# Antibody Fv variants against a DprA winged helix protein

The target is a DprA winged helix domain-containing protein from Nitrospirota.

Target sequence: MNIRQDERDDASMSNRRLLELLRERGPQTLDHLCAISELGWSQVLLAVDRLSRTREVVLHLIGPCEYHVSLTGADR

Starting Fv, with heavy (HC) and light (LC) chains each numbered sequentially: VH: EVQLVQSGAEVKKPGASVKVSCKASGYSIYNAVFHWVRQAPGQGLEWIGGISLLFGMIIYRRKFQGRVTMTADTSTSTVYMELSSLRSEDTAVYYCARFDVDGSDYWGQGTLVTVSS VL: DVQVTQSPSSLSASVGDRVTITCRSSQSFPSSSGVILISWYLHKPGKAPQLLIYENSNRASGVPDRFSGSGSGTDFTLTISSLQPEDFATYYCMQEYSKTITFGQGTKVEIK

In silico complex, binder last:
Amino acid sequence: MNIRQDERDDASMSNRRLLELLRERGPQTLDHLCAISELGWSQVLLAVDRLSRTREVVLHLIGPCEYHVSLTGADR
Amino acid sequence: EVQLVQSGAEVKKPGASVKVSCKASGYSIYNAVFHWVRQAPGQGLEWIGGISLLFGMIIYRRKFQGRVTMTADTSTSTVYMELSSLRSEDTAVYYCARFDVDGSDYWGQGTLVTVSS
Amino acid sequence: DVQVTQSPSSLSASVGDRVTITCRSSQSFPSSSGVILISWYLHKPGKAPQLLIYENSNRASGVPDRFSGSGSGTDFTLTISSLQPEDFATYYCMQEYSKTITFGQGTKVEIK
């Protein structure tokens, strides 16, 4: 049995799924990320917020209510 | 602590509109998504729609499109749901809810809306 | 839209009984991602709904370990291993998929 990750671990599989998608496909619009993740709209928005606050992703506003999501450091 | 406090009970006639408020207090969570859920007498829970305060994004259940409007006032941390063209089957307790990704939900106390002739 | 059907609609049980409630979704969850957006709620008259289980199998904060969730594909189960007096309530499964949240019709757990 593996040691359980600590309390700030990604117990939410949604965070892990989104990071995997961004690694595999590069930056995505938030709307497209909702479409391809096979997650709920609400879950994607909440997960992106958390990942942004932990500095694992970066958000750029690119239009009215339109956000671009990338992995931290990926846009160099 | 996050608390959701809703506006008080309303009695409306058929054809009128109702606007229910839901004020969040406590620490602000920037990318909150709020949902509205109702329960008619003797019925189960029914999702109405959701609004993201930070992203300014809104989604309505298809059944309610055209009759529901959700808005937010970020300066007061308040979300609103307005339901128009009320019918007797809209009699229900209306809840606002705020979901967090860590398995923490926050629900308002509910607002009874009674639609009677 | 995705539909979610619970069974049974109601059940009678005694304190200490093991209780299972099932939820069937019209949408099969992708096995490759491992993410299952099924939640379970407890609801008592005059109170707001209370989250018990999120993402199929995770207990929400403060929820006793007698509550567990499991399932895959289209069939999901909430189990209460030893029913307590405070557990007599109506239980709802909830699914979030794409742009829709859907609740099951509820299962009322009554004292025998």

All structures and outcomes here are computed rather than measured, and real binding may differ.

## HC G50N/I58N

Does HC G50N/I58N do anything to binding at all?

Prediction: Yes, it weakens it. In the starting design, our initial template, both CDR-H2 residues only graze target W41. With two asparagines, the Fv cannot be placed reliably, so no contacts explain the loss. The template stays.

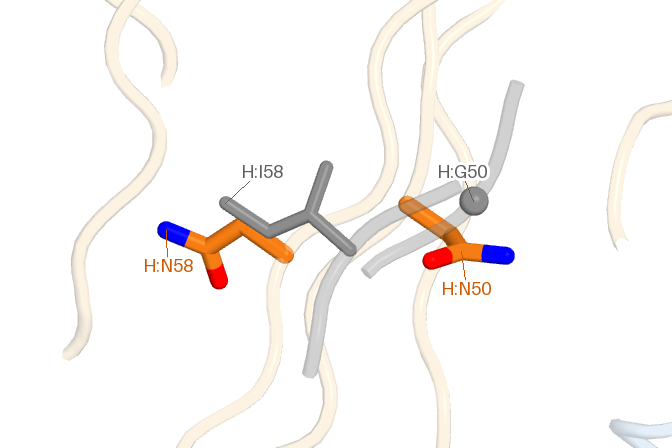
HC G50N/I58N, with old side chains gray and new ones orange; target residues, blue in close-ups, are too distant to appear. The close-ups each come from a single predicted structure, whose polar contacts are dashed; the text goes by what most predictions agree on, which may be fewer bonds.

## LC G34P

Will LC G34P let the binder engage the target more strongly?

Prediction: No, about as strongly. Glycine and proline alike merely brush target M13 from CDR-L1. Elsewhere, LC E55 settles against target D10, where like charges may offset the added contact. The substitution is not kept.

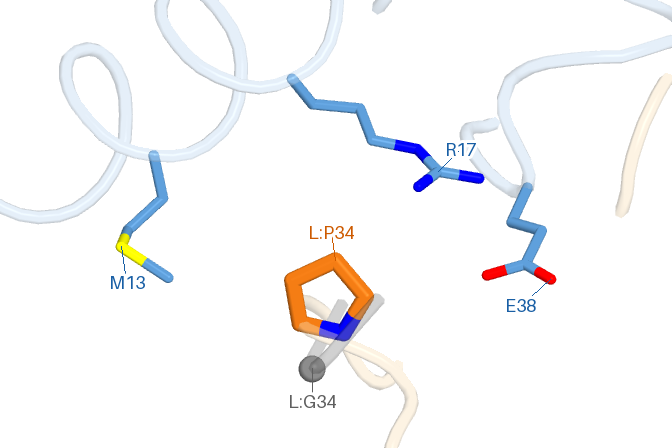
LC G34P beside target M13, R17 and E38.

## LC S98K

In your opinion, does LC S98K push affinity up or down?

Prediction: Up. This CDR-L3 position keeps its backbone hydrogen bond to target W41 and adds another to target L39. LC K99 also meets target W41, and HC N31 bonds to target R53. Since the new lysine bonds through its backbone, the benefit may come indirectly, through loop positioning. This variant becomes the template.

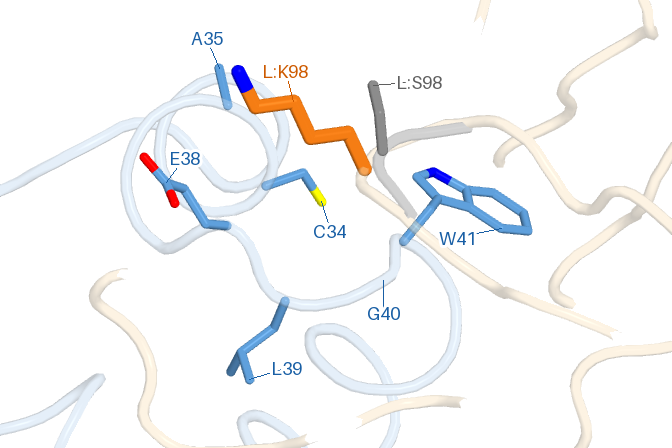
LC S98K near target E38, L39, G40 and W41.

## HC F55I/I59F

Is the HC F55I/I59F variant a weaker or stronger partner for the target?

Prediction: Much weaker, it appears. In CDR-H2, HC F55 covers a hydrophobic patch of target L30, L45, L59 and Y67, while HC I59 rests on target W41. The swap leaves no dependable pose. Both positions remain hydrophobic, so shape probably matters, though neither substitution can be blamed alone. The template stands.

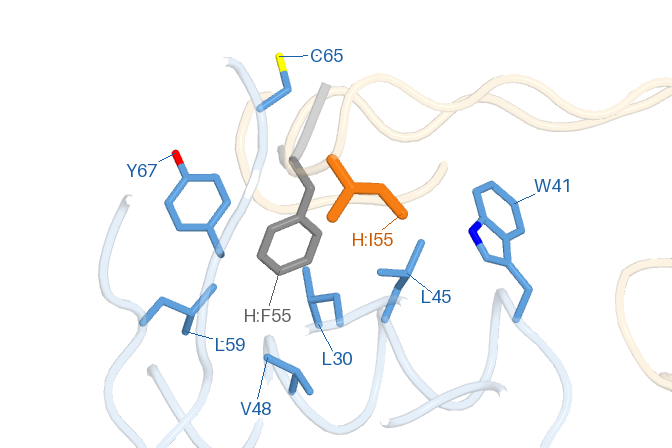
HC F55I among target L30, L45, L59 and Y67.

## HC V101P/G103Y

How would you characterise the impact of HC V101P/G103Y on the bound state?

Prediction: The bound state is greatly stabilised. Neither CDR-H3 position holds a steady contact in the template. Now HC P101 lies against target L46 and R53, and its backbone hydrogen-bonds to target R50. HC Y103 nestles among target R8, D9, S12 and R50, hydrogen-bonding to D9, N15 and R50. HC H35 also gains contacts with target W41 and S42, while some packing elsewhere is lost.

Tyrosine's broad ring and hydroxyl seem suited to this polar surface, and proline may stiffen the loop, but their contributions cannot be separated. Both enter the template.

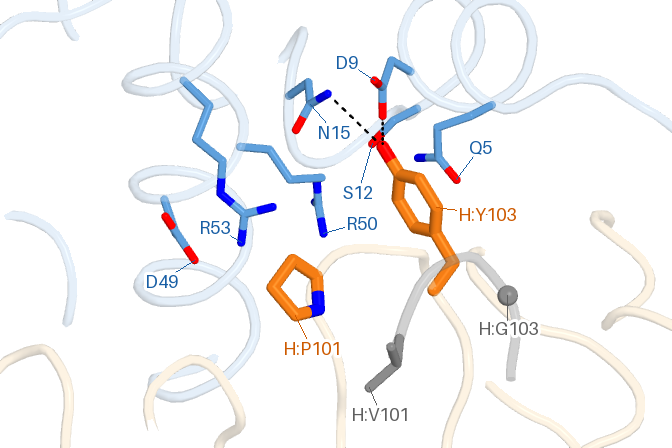
HC V101P/G103Y near target D9, N15, R50 and R53, with the old binder laid onto the new pose.

## HC I51V/Y103L

Does HC I51V/Y103L affect binding at all?

Prediction: Yes, it weakens it sharply. In CDR-H2, either residue at HC 51 only skims target W41. HC L103, however, holds none of the tyrosine's contacts, the pose shifts, and HC H35 lets go of target W41 and S42. Leucine's shorter side chain cannot hydrogen-bond, making it the likelier cause. Neither substitution is kept.

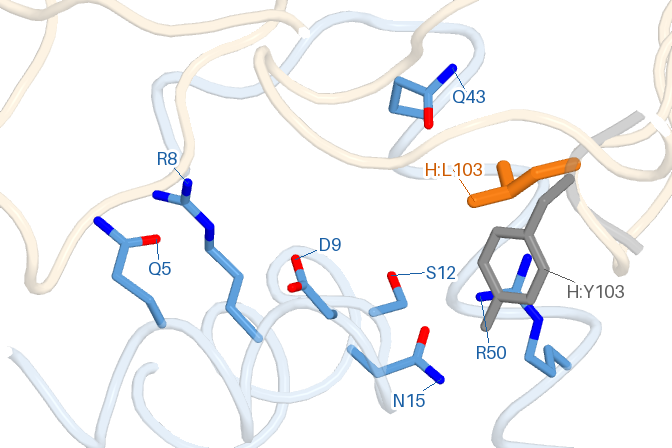
HC Y103L beside target R8, D9, S12, N15 and R50.

## HC P101L / LC Y54W

Will HC P101L / LC Y54W give the binder a stronger hold on the target?

Prediction: No, a far weaker one. HC L101 loses the proline's packing against target L46 and R53 and its backbone bond to target R50. In the framework, LC W54 reaches target R8, A11 and S12, where tyrosine only grazed R8. Losing proline's backbone constraint may outweigh that added contact, though the tryptophan could also do harm. The template is unchanged.

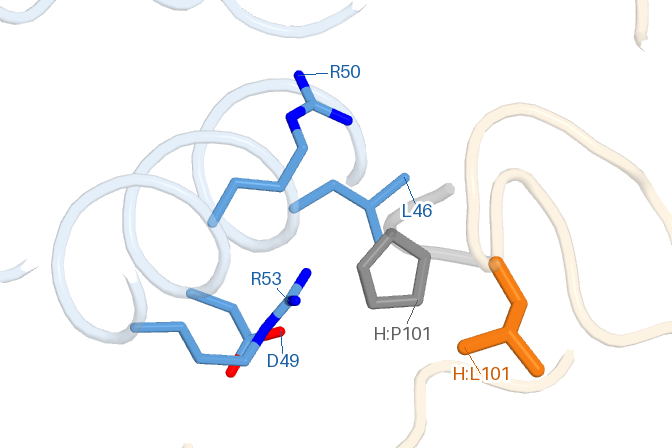
HC P101L near target L46, D49, R50 and R53.

## HC L54W / LC S33F

Which way would you say HC L54W / LC S33F moves affinity?

Prediction: Neither direction, it seems. In CDR-H2, HC W54 still touches target D49 and adds contact with target L59 and a backbone bond to target Y67. In CDR-L1, LC F33 keeps the backbone bond to target R17 and now leans on that residue too. Both sites appear to accept bulk without an evident benefit, and the template stays.

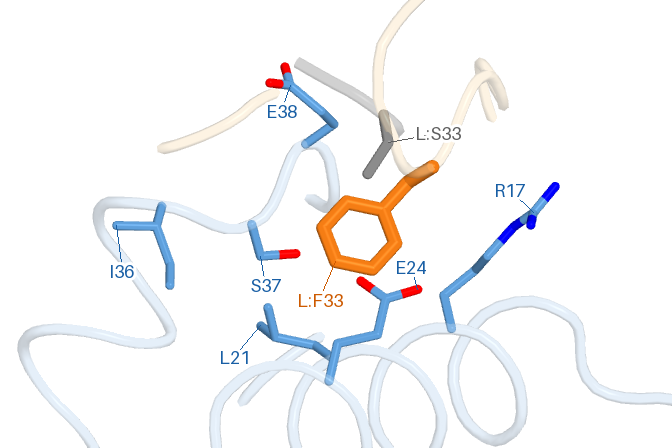
LC S33F near target R17, L21, E24 and E38.

## HC V33N / LC S33R

Does HC V33N / LC S33R make a weaker or stronger partner?

Prediction: Far weaker, it appears. HC V33 in CDR-H1 sits against target W41, S42 and L46, whereas asparagine scarcely reaches L46. LC R33 loses the backbone bond to target R17 and only brushes target E38. HC Y103 also loses its bonds to target D9 and N15. An amide on a largely hydrophobic surface, or a positive charge near target R17, could be responsible. Both substitutions are dropped.

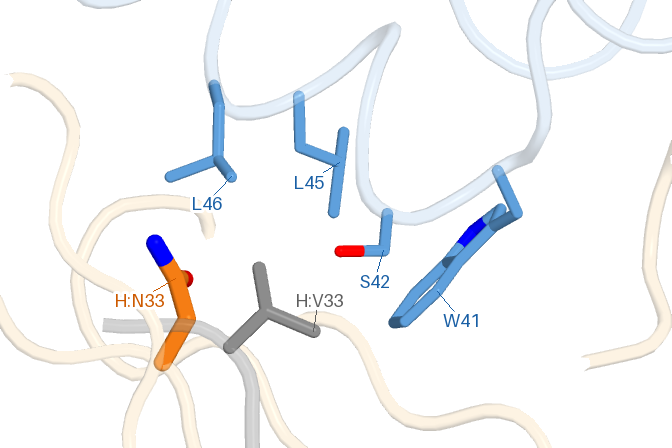
HC V33N beside target W41, S42, L45 and L46.

## HC N31A/F55M

What is the impact of HC N31A/F55M on the bound state?

Prediction: It is heavily destabilised. In CDR-H1, alanine removes the hydrogen bond from HC N31 to target D49. HC M55 retains target L30 and L45 but misses L59 and Y67, suggesting that a flexible chain covers this patch less well than a ring. Either loss may contribute. The template stands.

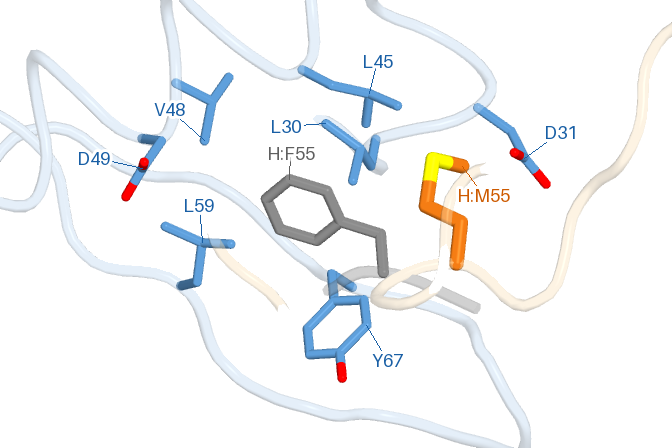
HC F55M among target L30, L45, L59 and Y67.

## HC Y103N / LC K98S

Does HC Y103N / LC K98S make any difference to binding?

Prediction: Yes, it weakens it greatly. HC N103 keeps none of the tyrosine's contacts, and the pose shifts. LC S98 still bonds to the backbone of target W41 and adds target L39. The damage therefore probably lies mainly at HC 103, where polarity without reach seems insufficient. Neither substitution is carried forward.

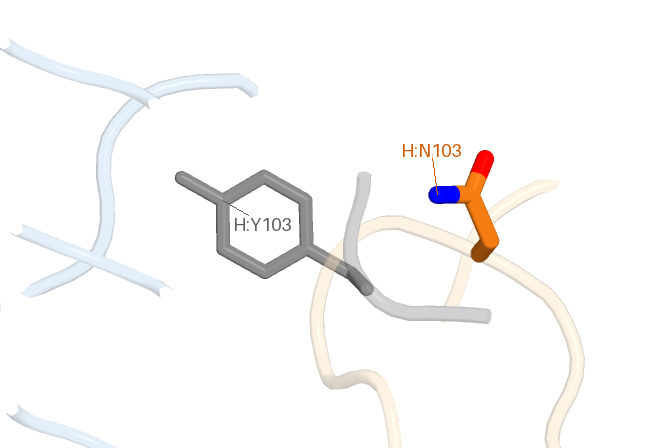
HC Y103N, with the old binder laid onto the new pose and no target residue near enough to draw.

## LC G34S/K98G

Will LC G34S/K98G let the Fv engage the target more strongly?

Prediction: No, about as strongly. LC S34 gives up glycine's backbone bond to target E38. LC G98 keeps the backbone bond to target W41 and adds one to target L39, which the current template lacks. These bonds evidently need no lysine, so the contacts leave its earlier advantage unexplained. The template stays.

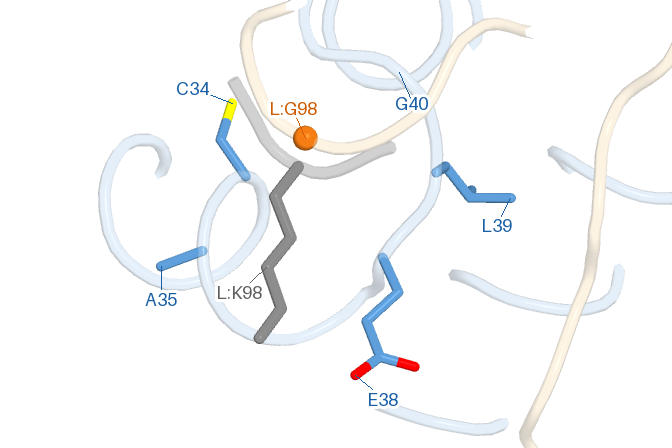
LC K98G near target E38, L39 and G40.

## HC F55L / LC K98N

Would you expect HC F55L / LC K98N to push affinity up or down?

Prediction: Down, by a lot. Like methionine, leucine at HC 55 reaches target L30 and L45 but not L59 or Y67. LC N98 loses the backbone bond to target W41, and the pose shifts. This fits a preference for a ring at HC 55, although the asparagine may share the blame. Both are set aside.

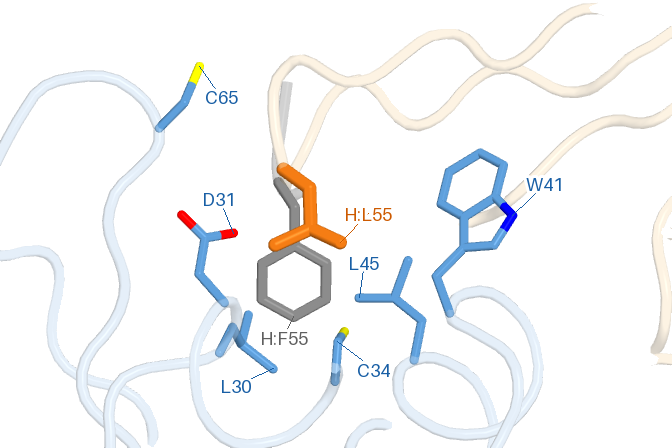
HC F55L near target L30, W41 and L45, with the old binder laid onto the new pose.

## HC M57K

Is the HC M57K variant a weaker or stronger partner?

Prediction: Weaker, it appears. In CDR-H2, methionine lies across target L30, W41 and L45. Lysine loses the first of these but forms salt bridges with target D31 and E66 and a hydrogen bond to the backbone of target C65. Elsewhere, HC N31 loses its bond to target D49, and HC Y103 its bonds to target D9 and N15. The new charge pairs apparently fail to repay these losses, so methionine stays.

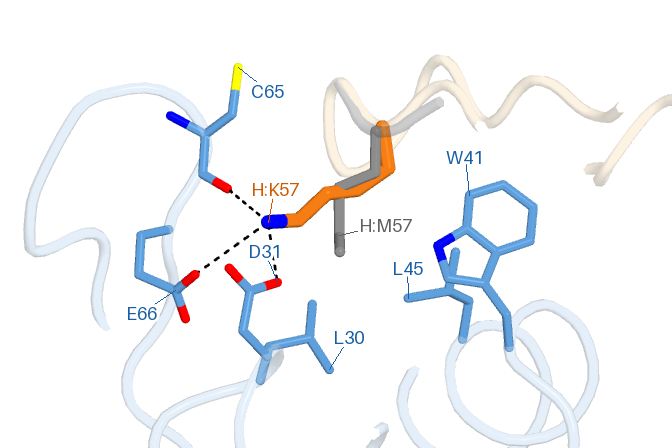
HC M57K among target L30, D31, W41, L45, C65 and E66.

## HC V33F / LC E96V

How would you describe the effect of HC V33F / LC E96V on the bound state?

Prediction: It is severely destabilised. In the template, HC V33 fits against target W41, S42 and L46, while LC E96 in CDR-L3 hydrogen-bonds to target S42 and Q43. Phenylalanine may crowd the first site, and valine's side chain cannot bond at the second, but no trustworthy pose emerges to check either idea. The template is retained.

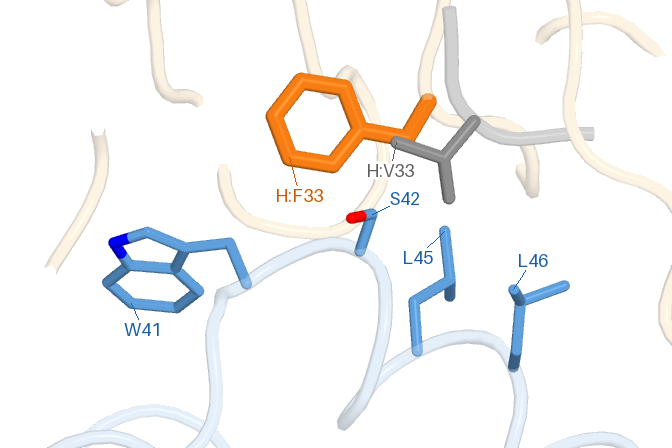
HC V33F beside target W41, S42, L45 and L46.

## HC Y103N / LC E96D

Does HC Y103N / LC E96D change binding at all?

Prediction: Yes, it weakens it a great deal. Asparagine again loses the contacts of HC Y103, and the pose shifts. LC D96 keeps its charge but no longer bonds to target S42 and Q43, perhaps because it is one carbon shorter. Its own cost is unclear, since HC Y103N also appears in another variant predicted to be far weaker. Neither is kept.

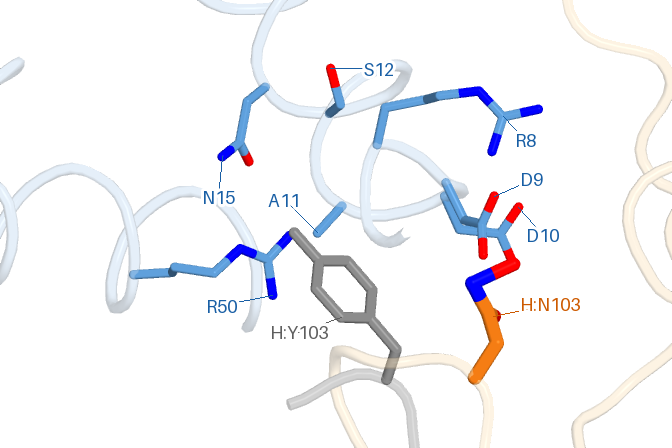
HC Y103N near target R8, D9, S12, N15 and R50.

## HC L54K/D105Q

Will HC L54K/D105Q let the binder engage the target more strongly?

Prediction: Yes, more strongly. Leucine at HC 54 simply rests against target D49, whereas lysine keeps that contact and adds a salt bridge to it, plus a backbone bond to target Y67. HC N31 loses its bond to target D49, and HC Y103 its bond to target N15. HC 105 in CDR-H3 has no steady contact before or after. Charge pairing is the likelier explanation, though glutamine could help indirectly. Both join the template.

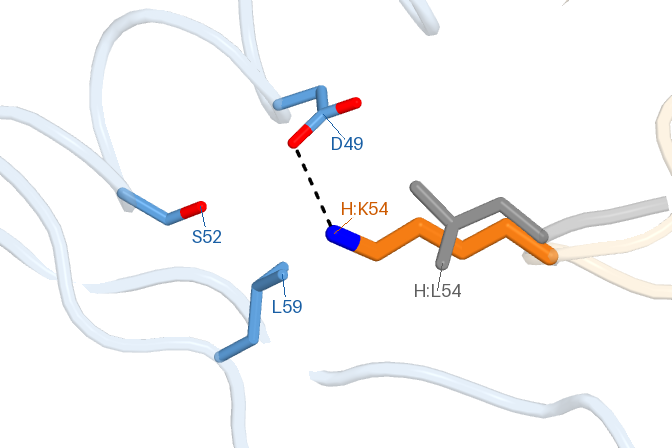
HC L54K beside target D49, S52 and L59.

## The resulting design

Which variant comes out best?

Prediction: The one carrying HC L54K/V101P/G103Y/D105Q and LC S98K. It is expected to bind far better than the start, and its interface is modelled with confidence.

Its sequence: VH: EVQLVQSGAEVKKPGASVKVSCKASGYSIYNAVFHWVRQAPGQGLEWIGGISLKFGMIIYRRKFQGRVTMTADTSTSTVYMELSSLRSEDTAVYYCARFDPDYSQYWGQGTLVTVSS VL: DVQVTQSPSSLSASVGDRVTITCRSSQSFPSSSGVILISWYLHKPGKAPQLLIYENSNRASGVPDRFSGSGSGTDFTLTISSLQPEDFATYYCMQEYKKTITFGQGTKVEIK

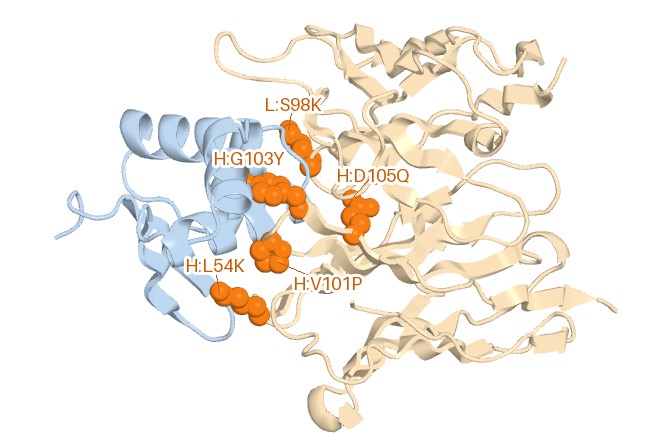
The whole complex, with the target pale blue, the binder pale orange and side chains that differ from the start as orange spheres.

## What does this target want from a binder?

The predictions favor two aromatic anchors. Phenylalanine at HC 55 spans the hydrophobic patch of target L30, L45, L59 and Y67. Tyrosine at HC 103, together with proline at HC 101, engages the polar surface around target R8, D9, S12 and R50. Around target W41, they favor hydrophobic side chains of the existing shapes: HC V33, M57 and I59.

They also favor lysine at HC 54, opposite target D49, and glutamate at LC 96, beside target Q43. At LC 98, backbone pairing with target L39 and W41 appears important, with lysine preferred to serine and glycine seemingly tolerated. Most of these preferences are inferred from paired substitutions.

The predictions argue against smaller, non-aromatic residues at either anchor, leucine at HC 101, polar or bulky residues at HC 33, and lysine at HC 57. New contacts, even salt bridges, seem to offer little when the anchors' own contacts suffer.